# Antibody recognition of an X8 domain-containing protein from Saponaria officinalis

Target, the X8 domain-containing protein: MLCILALILFTIVESREQRELRGVATTYCVAVDRASNAQLQGAINYVCSKGVNCGIIKPGGSCYNPNTLNFHASAVMNAYFKAHGAQGPFCAEGPLKNIGMLTFTDPSQGSCKFS

Starting antibody Fv, numbered sequentially along each chain: VH: EVQLQQSGPELVQPGASVKISCKTSGYSNTYAIYHWVKQSHGKSLEWIGGIIASNGETSYKQSFKDKATLTVDKSSSTAYMELNSLTSEDSAVYYCATGSFAYWGQGTLVTVSA VL: DILLTQSPAILSVSPGERVSFSCRASQSVENYLHWFQQRINGSPRLLIEYADRPASGIPSRFSGSGSGTDFTLTINSVESEDIADYYCQQIASLPLTFGSGTKLEIK

The two are predicted to dock like this:
Amino acid sequence: MLCILALILFTIVESREQRELRGVATTYCVAVDRASNAQLQGAINYVCSKGVNCGIIKPGGSCYNPNTLNFHASAVMNAYFKAHGAQGPFCAEGPLKNIGMLTFTDPSQGSCKFS
Amino acid sequence: EVQLQQSGPELVQPGASVKISCKTSGYSNTYAIYHWVKQSHGKSLEWIGGIIASNGETSYKQSFKDKATLTVDKSSSTAYMELNSLTSEDSAVYYCATGSFAYWGQGTLVTVSA
Amino acid sequence: DILLTQSPAILSVSPGERVSFSCRASQSVENYLHWFQQRINGSPRLLIEYADRPASGIPSRFSGSGSGTDFTLTINSVESEDIADYYCQQIASLPLTFGSGTKLEIK
Repeated sequence: MLCILALILFTIVESREQRELRGVATTYCVAVDRASNAQLQGAINYVCSKGVNCGIIKPGGSCYNPNTLNFHASAVMNAYFKAHGAQGPFCAEGPLKNIGMLTFTDPSQGSCKFS
Repeated sequence: EVQLQQSGPELVQPGASVKISCKTSGYSNTYAIYHWVKQSHGKSLEWIGGIIASNGETSYKQSFKDKATLTVDKSSSTAYMELNSLTSEDSAVYYCATGSFAYWGQGTLVTVSA
Repeated sequence: DILLTQSPAILSVSPGERVSFSCRASQSVENYLHWFQQRINGSPRLLIEYADRPASGIPSRFSGSGSGTDFTLTINSVESEDIADYYCQQIASLPLTFGSGTKLEIK
């Protein structure tokens, strides 16, 4: 009986955490084209340290292709933005301040969905 | 406390234009995304469009592309919607919203009379 | 454009009863669906965001469920202050769209 109760609590907690990662599908955060490689890598490091699933931009991940630093940074920056309710300030937080850009234009490509 | 204060009601003639303001306090105005919604008599809610305060990018419902113009003044934390060439079909309450629709203005009644 | 069909148009219940509002999307919106309350002469008030997450300050008697195309708003014990119109909204794709609404009446 204790194992059943623990499983129920575990599944409830997992469901809430997954729902909290979802954002507004119609607004996106991307890196500007003029961002340097150092800025892009800094942004990646920052949002990955905040618990974003950065496995998506590694080989075999859904957002690995196109294999460019700008696209990889945009994908994980957007995931961070969506995890915070698609609130505009989260596209300009810390290392994102000078390279984050909000847009209504869906930047998804292939298997990489920015929703 | 986040508040959106809209400009007051408008009574106008057909063919005129109106500009509705939506002033925000208690929210990050620079990065705000403002949406505008029309509510015709009898409870229809219709999305008009949205504007990104930080860069001015707009998106409009196709039927409003030639009717509405959205702008934002970041220095005064104010979003605007201008409606042109008004007809009786434009008589409605118009709302602004931000924070992914968590925050709404009080609405602005526009009445177009003959 | 994604059509949201709300049913029924009018719900009439007694205080303390459980009531459910239905919203059906013409195509999947995943969980990108909000619920709003609008009292007479009031602005829309966000009740439930992302299908099942209560907005800040919403009484616990309100809950949401569903995903994909079929969504439900539930009030588990209706109070007289719940007299209002209720709308669903999809935020999955542009243009954003609202349902036609359901009016809640208290007997």

Nothing here is measured in a laboratory: structures and outcomes alike are computed.

## Design 1

With VH T30K, VH S100G and VL I91T, the antibody is predicted to perform worse than its parent, the starting design. Glycine at VH 100 gives up serine's hydrogen bond to the target G85 backbone and only grazes target R22. VL 91 still rests against target V24, and VH 30 makes no steady contact either way. The lost bond may explain the decline, and the parent stays.

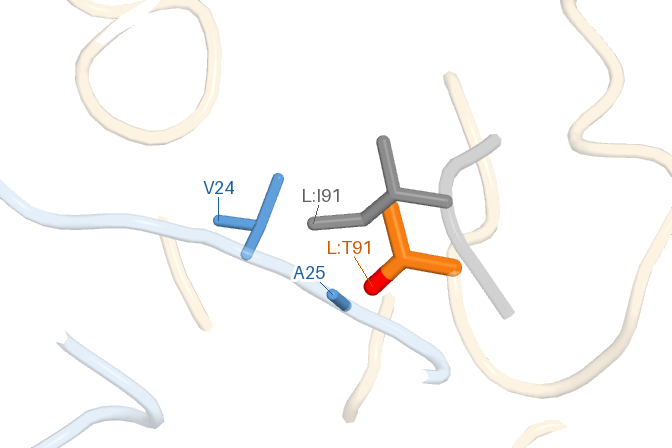
VL I91T beside target V24 and A25, with the old side chain gray, the new one orange and target residues blue. Throughout, dashed lines are the polar contacts of just the one model drawn; the text follows the consensus of the predictions, so the two can differ.

## Design 2

VL Y32R, D52S and L96I leave predicted binding about the same. Tyrosine at VL 32 lies against target G23 and A25, whereas arginine lies against G23 and V24. VL 96 eases away from target T26, and VL 52 remains outside the interface. The aromatic ring appears dispensable here, but the edits are not kept.

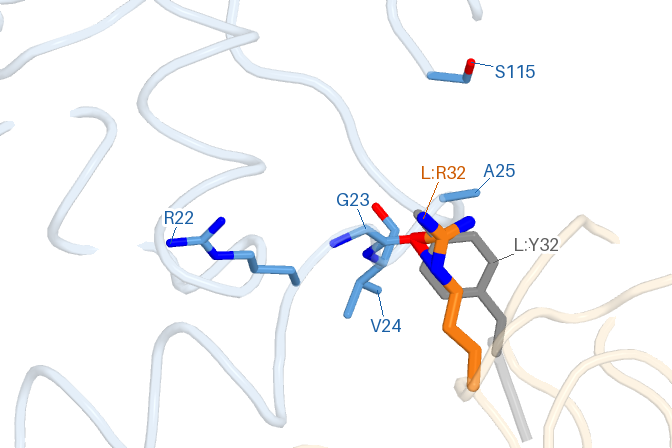
VL Y32R with target R22 to A25 and S115.

## Design 3

Combining VH Y27L, I51V and N55K with VL I91L gives a binder predicted to be looser than the parent, which stays. VH 55 trades a hydrogen bond to the target L102 backbone for contact with target M101. VL L91 keeps target V24 and adds a backbone hydrogen bond with target A25, while VH 27 and 51 remain marginal. Losing asparagine's bond to the target strand is a plausible cost, though it is not isolated.

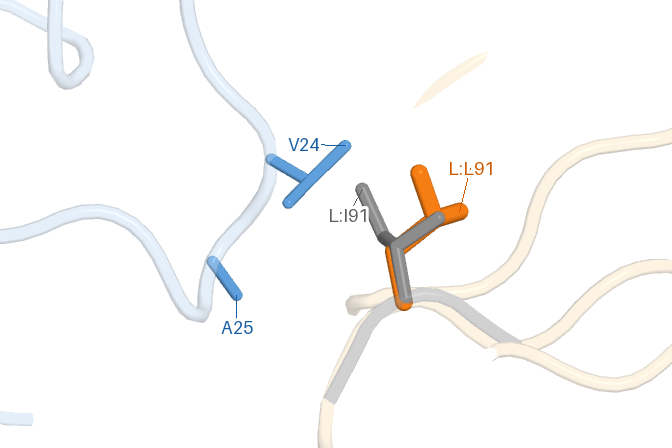
VL I91L near target V24 and A25, with the old binder laid onto the new pose.

## Design 4

If VL S93A were made, predicted binding would be essentially untouched. Serine and alanine both just brush target T26, so the hydroxyl seems to contribute little. The parent is unchanged.

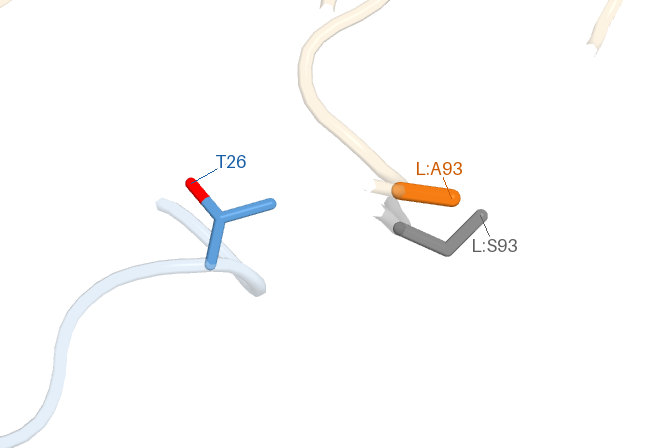
VL S93A beside target T26.

## Design 5

Together, VH I33Y, E57K and S59M are very harmful to predicted binding, leaving no reliable model of the complex. In the parent, which stays, all three meet target F104. VH I33 also touches target T27 and L102, and VH E57 hydrogen-bonds to target T103 and the F104 backbone. Lysine cannot accept such bonds, and the bulkier residues may crowd the phenylalanine.

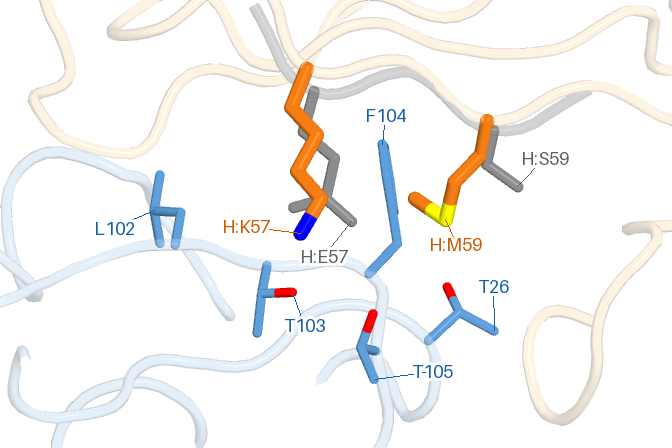
VH E57K and S59M laid onto the parent's pose, near target T26 and L102 to T105.

## Design 6

The variant with VH N29S, T30K, A32R and S100G is predicted to outperform the parent, and replaces it. The pose shifts. VH 29 and 32, previously without steady contacts, now meet target L21, and the arginine forms a salt bridge with target E20. VH G100 pairs backbone to backbone with target R22, replacing serine's bond to target G85, while VH K30 stays free.

VH V2 and Y103 also reach target E20, and VH Y31 reaches target L21. Since T30K and S100G also appear in design 1, the gain probably depends on N29S, A32R or both, perhaps helped by the glycine.

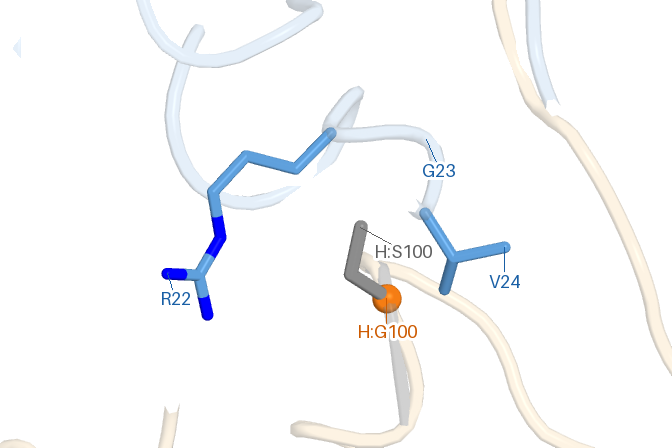
VH S100G near target R22 to V24, with the old binder laid onto the new pose.

## Design 7

VL A55M enhances predicted binding and is carried forward. Alanine makes no steady contact, whereas the longer methionine just reaches target R19. A flexible nonpolar chain can lie along an arginine's aliphatic stem, although so light a touch explains the gain only in part.

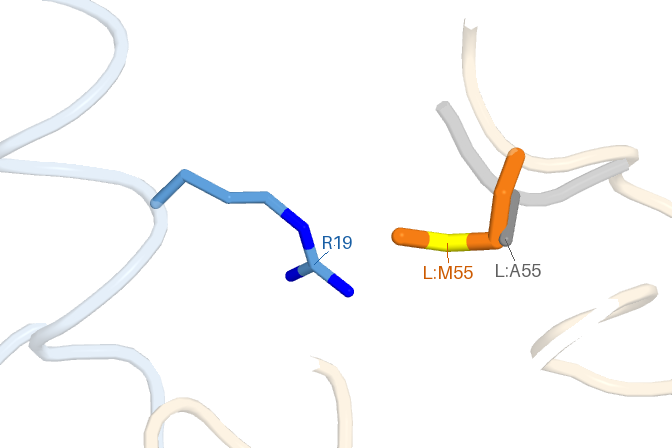
VL A55M beside target R19.

## Design 8

VH R32A with VL R53S, M55A and I91T gives a far looser predicted binder, and the parent stays. VH 32 loses target E20 and L21, and VH V2, S29 and Y31 lose their hold on the same pair. VL 55 leaves target R19, VL 53 remains free, and VL 91 keeps its contacts. A new hydrogen bond from VL Y50 to the target G23 backbone does not compensate. The two reversions to alanine are the likeliest causes.

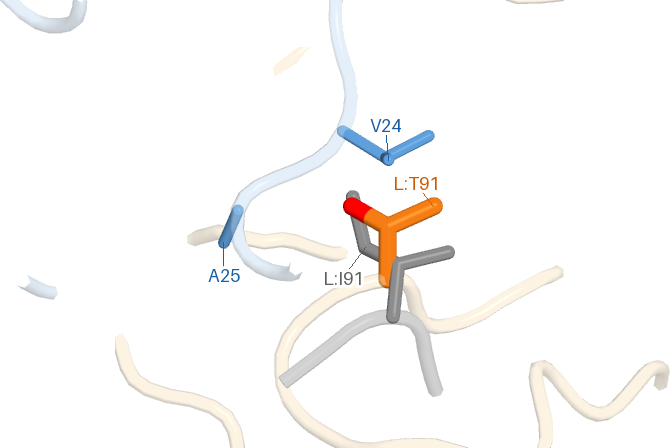
VL I91T with target V24 and A25.

## Design 9

If VH G100D, VH A102Y and VL L96Q were made, predicted binding would be severely compromised. The larger VH residues add contacts, D100 with target R19, G23 and V24, and Y102 with R19. VL 96 stays marginal. However, VH G99 loses its backbone bond with target E20, VH S29 leaves target L21, and VL I91 leaves target V24. Added bulk in CDR-H3 may displace the target segment, and the parent stays.

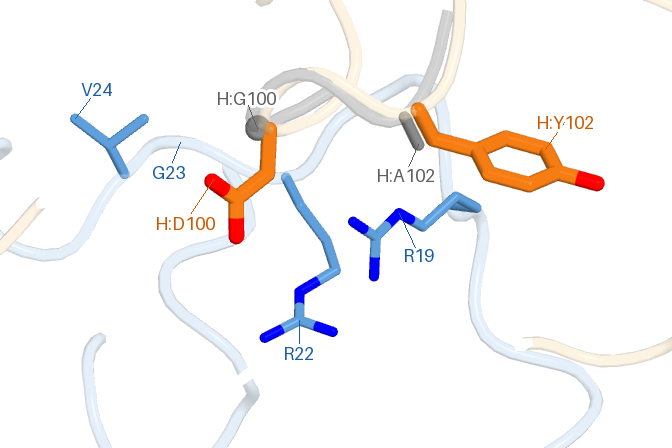
VH G100D and A102Y with target R19 and R22 to V24.

## Design 10

For predicted binding, VH R32K is very damaging, and it is not kept. Lysine still touches target E20, but the salt bridge and the contact with target L21 disappear. VH V2 and G99 also lose target E20, and VH S29 loses L21, although VL L94 gains target F104. Positive charge alone appears insufficient: arginine's reach and flat guanidinium group may organize this patch.

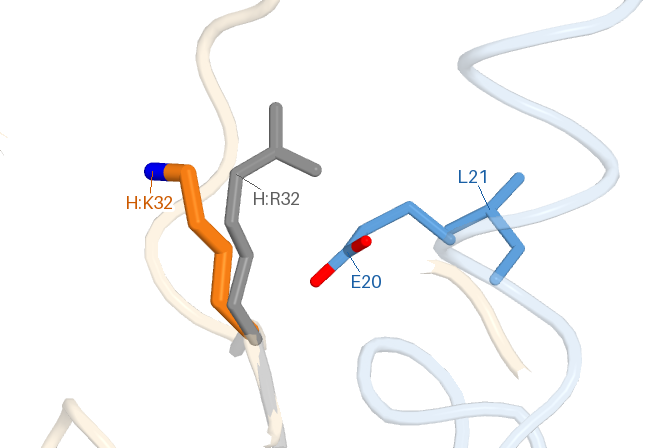
VH R32K beside target E20 and L21.

## Design 11

With VL R53T, I91T and A92N, the antibody is predicted to perform better, and it becomes the parent. VL 91 keeps target V24 but loses its backbone bond with target A25. VL 92, which skims target A25 and T26 as alanine, skims only T26 as asparagine. VL 53 makes no steady contact before or after. These contacts do not explain the gain.

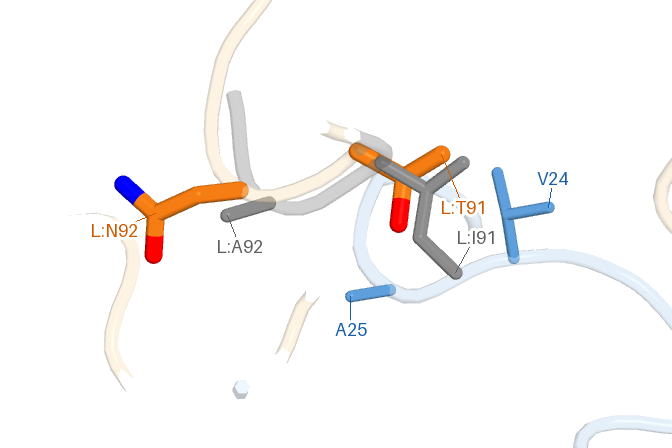
VL I91T and A92N near target V24 and A25.

## Design 12

VH Y31V sharply reduces predicted binding, and no dependable pose emerges. Tyrosine spans target L21, G88, P89, A92 and E93, and hydrogen-bonds to E93. Valine has neither the broad ring nor the hydroxyl, so it probably cannot bridge these two helical stretches. Tyrosine stays.

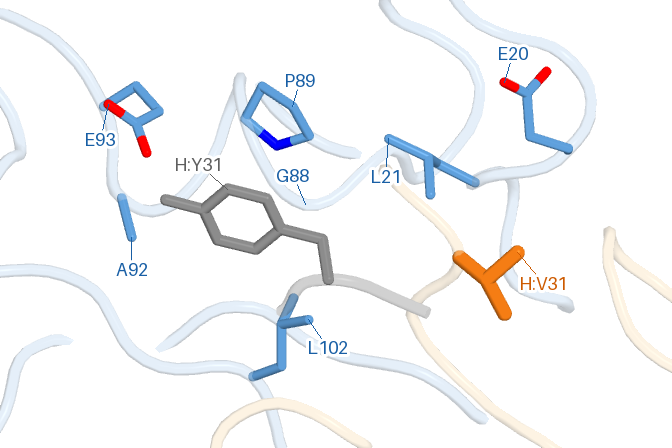
VH Y31V laid onto the parent's pose, near target E20, L21, G88, P89, A92, E93 and L102.

## Design 13

VH S59R yields a binder expected to be much looser than the parent, which stays. Arginine keeps serine's contact with target F104 and adds a hydrogen bond to target T105. Elsewhere, VH G99 and Y103 lose target R19. A long side chain here may tilt the antibody, so that a local gain costs more distant contacts.

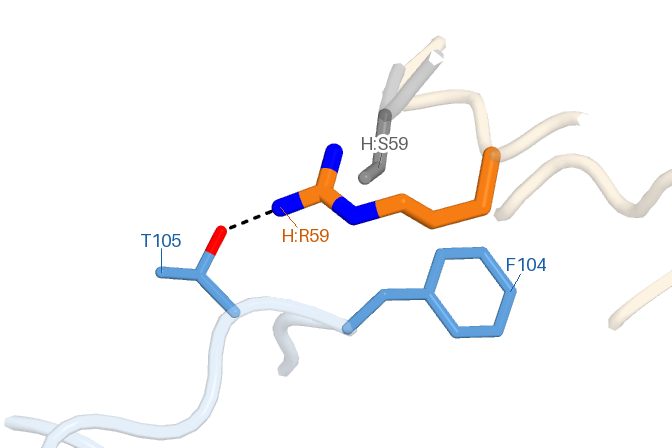
VH S59R with target F104 and T105.

## Design 14

If VH A102K were made, predicted binding would be badly compromised. Alanine sits lightly against target R19, while lysine finds no steady partner. VH G99 loses its backbone bonds to target R19 and E20, and VL E49 loses its salt bridge with R19, although VH R32 gains a bond to the E20 backbone. As design 9 also suggests, there may be little room beside target R19. Alanine stays.

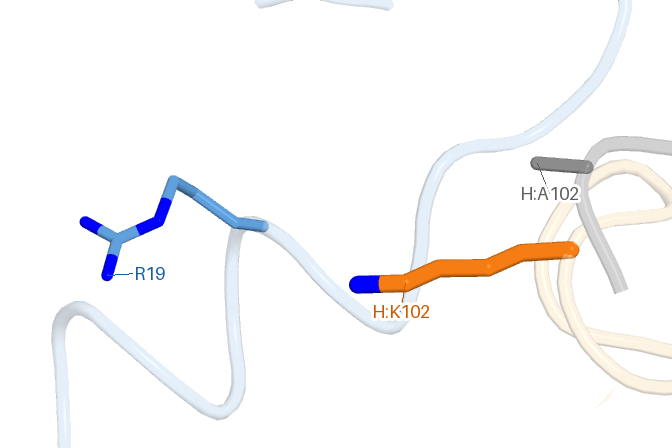
VH A102K near target R19.

## Design 15

Together, VH I33S, VH I51N and VL L96M do great harm to predicted binding and are dropped. Serine at VH 33 loses isoleucine's contact with target F104 and only grazes target T27. VH 51 stays marginal, and VL M96 closes on target T26. VH G99 again loses target R19 and E20. Removing nonpolar surface at VH 33 is a plausible cause, though not an isolated one.

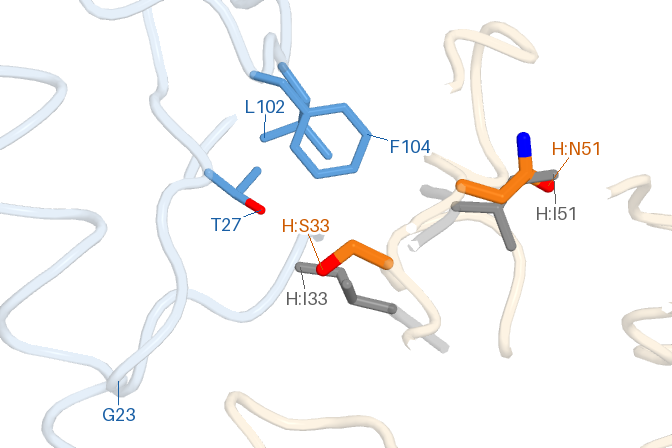
VH I33S and I51N with target G23, T27, L102 and F104.

## Design 16

The variant with VH K30R, VH G50K and VL T91V is predicted to perform far worse than the parent, with no trustworthy pose. In the parent, which stays, VH K30 brushes target E93, VH G50 brushes target F104, and VL T91 meets target V24. Replacing glycine with a long, charged chain beside the phenylalanine seems the most disruptive edit, but the others may contribute.

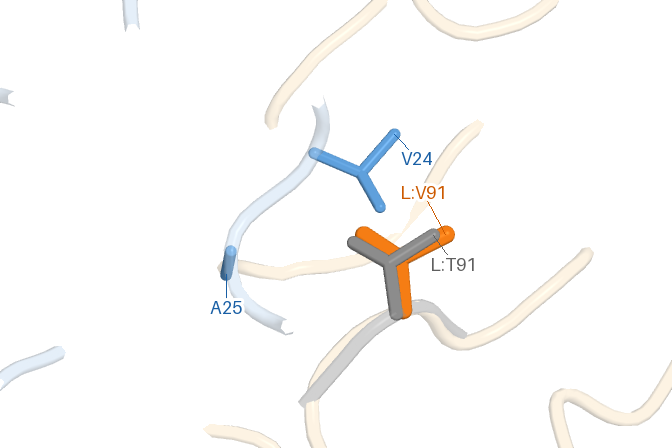
VL T91V laid onto the parent's pose, near target V24 and A25.

## Design 17

VL T91I reduces predicted binding and is not kept. Both residues rest against target V24, so the contacts do not explain the difference. This lone reversion does suggest that threonine contributes to the gain in design 11, and that other edits or the different parents account for the declines in designs 1 and 8.

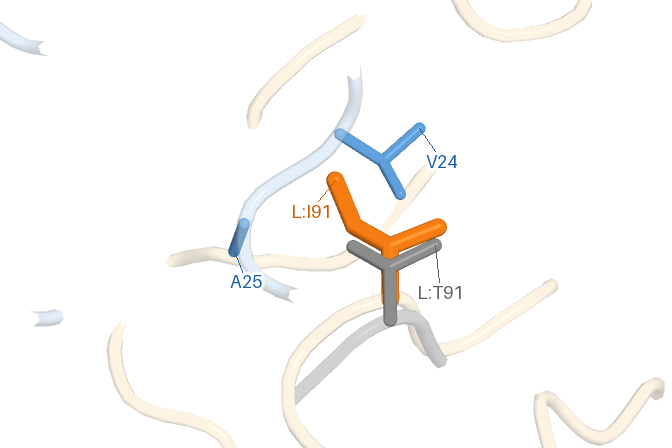
VL T91I beside target V24 and A25.

## What the target asks of a binder

Design 11 is the best overall and is predicted to bind far better than the start. It carries VH N29S, T30K, A32R and S100G with VL R53T, A55M, I91T and A92N.

Its sequence: VH: EVQLQQSGPELVQPGASVKISCKTSGYSSKYRIYHWVKQSHGKSLEWIGGIIASNGETSYKQSFKDKATLTVDKSSSTAYMELNSLTSEDSAVYYCATGGFAYWGQGTLVTVSA VL: DILLTQSPAILSVSPGERVSFSCRASQSVENYLHWFQQRINGSPRLLIEYADTPMSGIPSRFSGSGSGTDFTLTINSVESEDIADYYCQQTNSLPLTFGSGTKLEIK

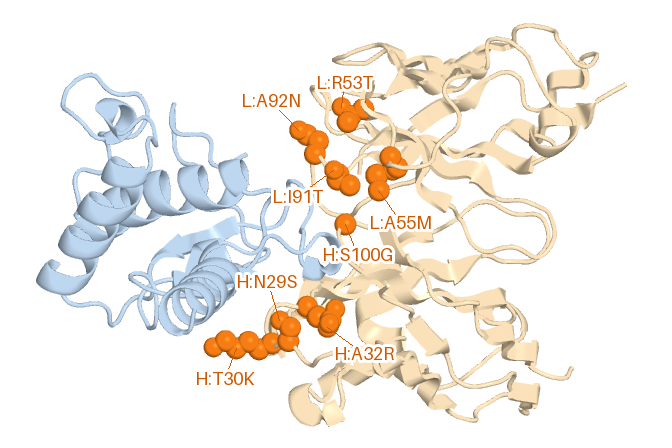
The final complex, with the target pale blue, the binder pale orange and side chains changed from the start as orange spheres.

The predictions favor a close grip on target R19 to V24. Arginine at VH 32 is preferred even over lysine, although in the final model it rests on target L21 without the earlier salt bridge. Tyrosine at VH 31 links target L21 to the stretch from G88 to E93. VH G99 and G100 supply backbone hydrogen bonds, with a small alanine nearby at VH 102. VL E49 pairs with target R19 and R22, methionine at VL 55 lies against R19, and threonine at VL 91 suits target V24 better than isoleucine.

Around target L102 to F104, the predictions favor keeping the starting residues: nonpolar VH I33 and I52, hydrogen-bonding VH N55 and E57, and small VH G50 and S59, though most are never edited alone. They disfavor trimming VH 31 or 32 and placing long side chains at VH 59 or 102. A new contact appears to be a poor trade when it costs the hold on target R19 and E20.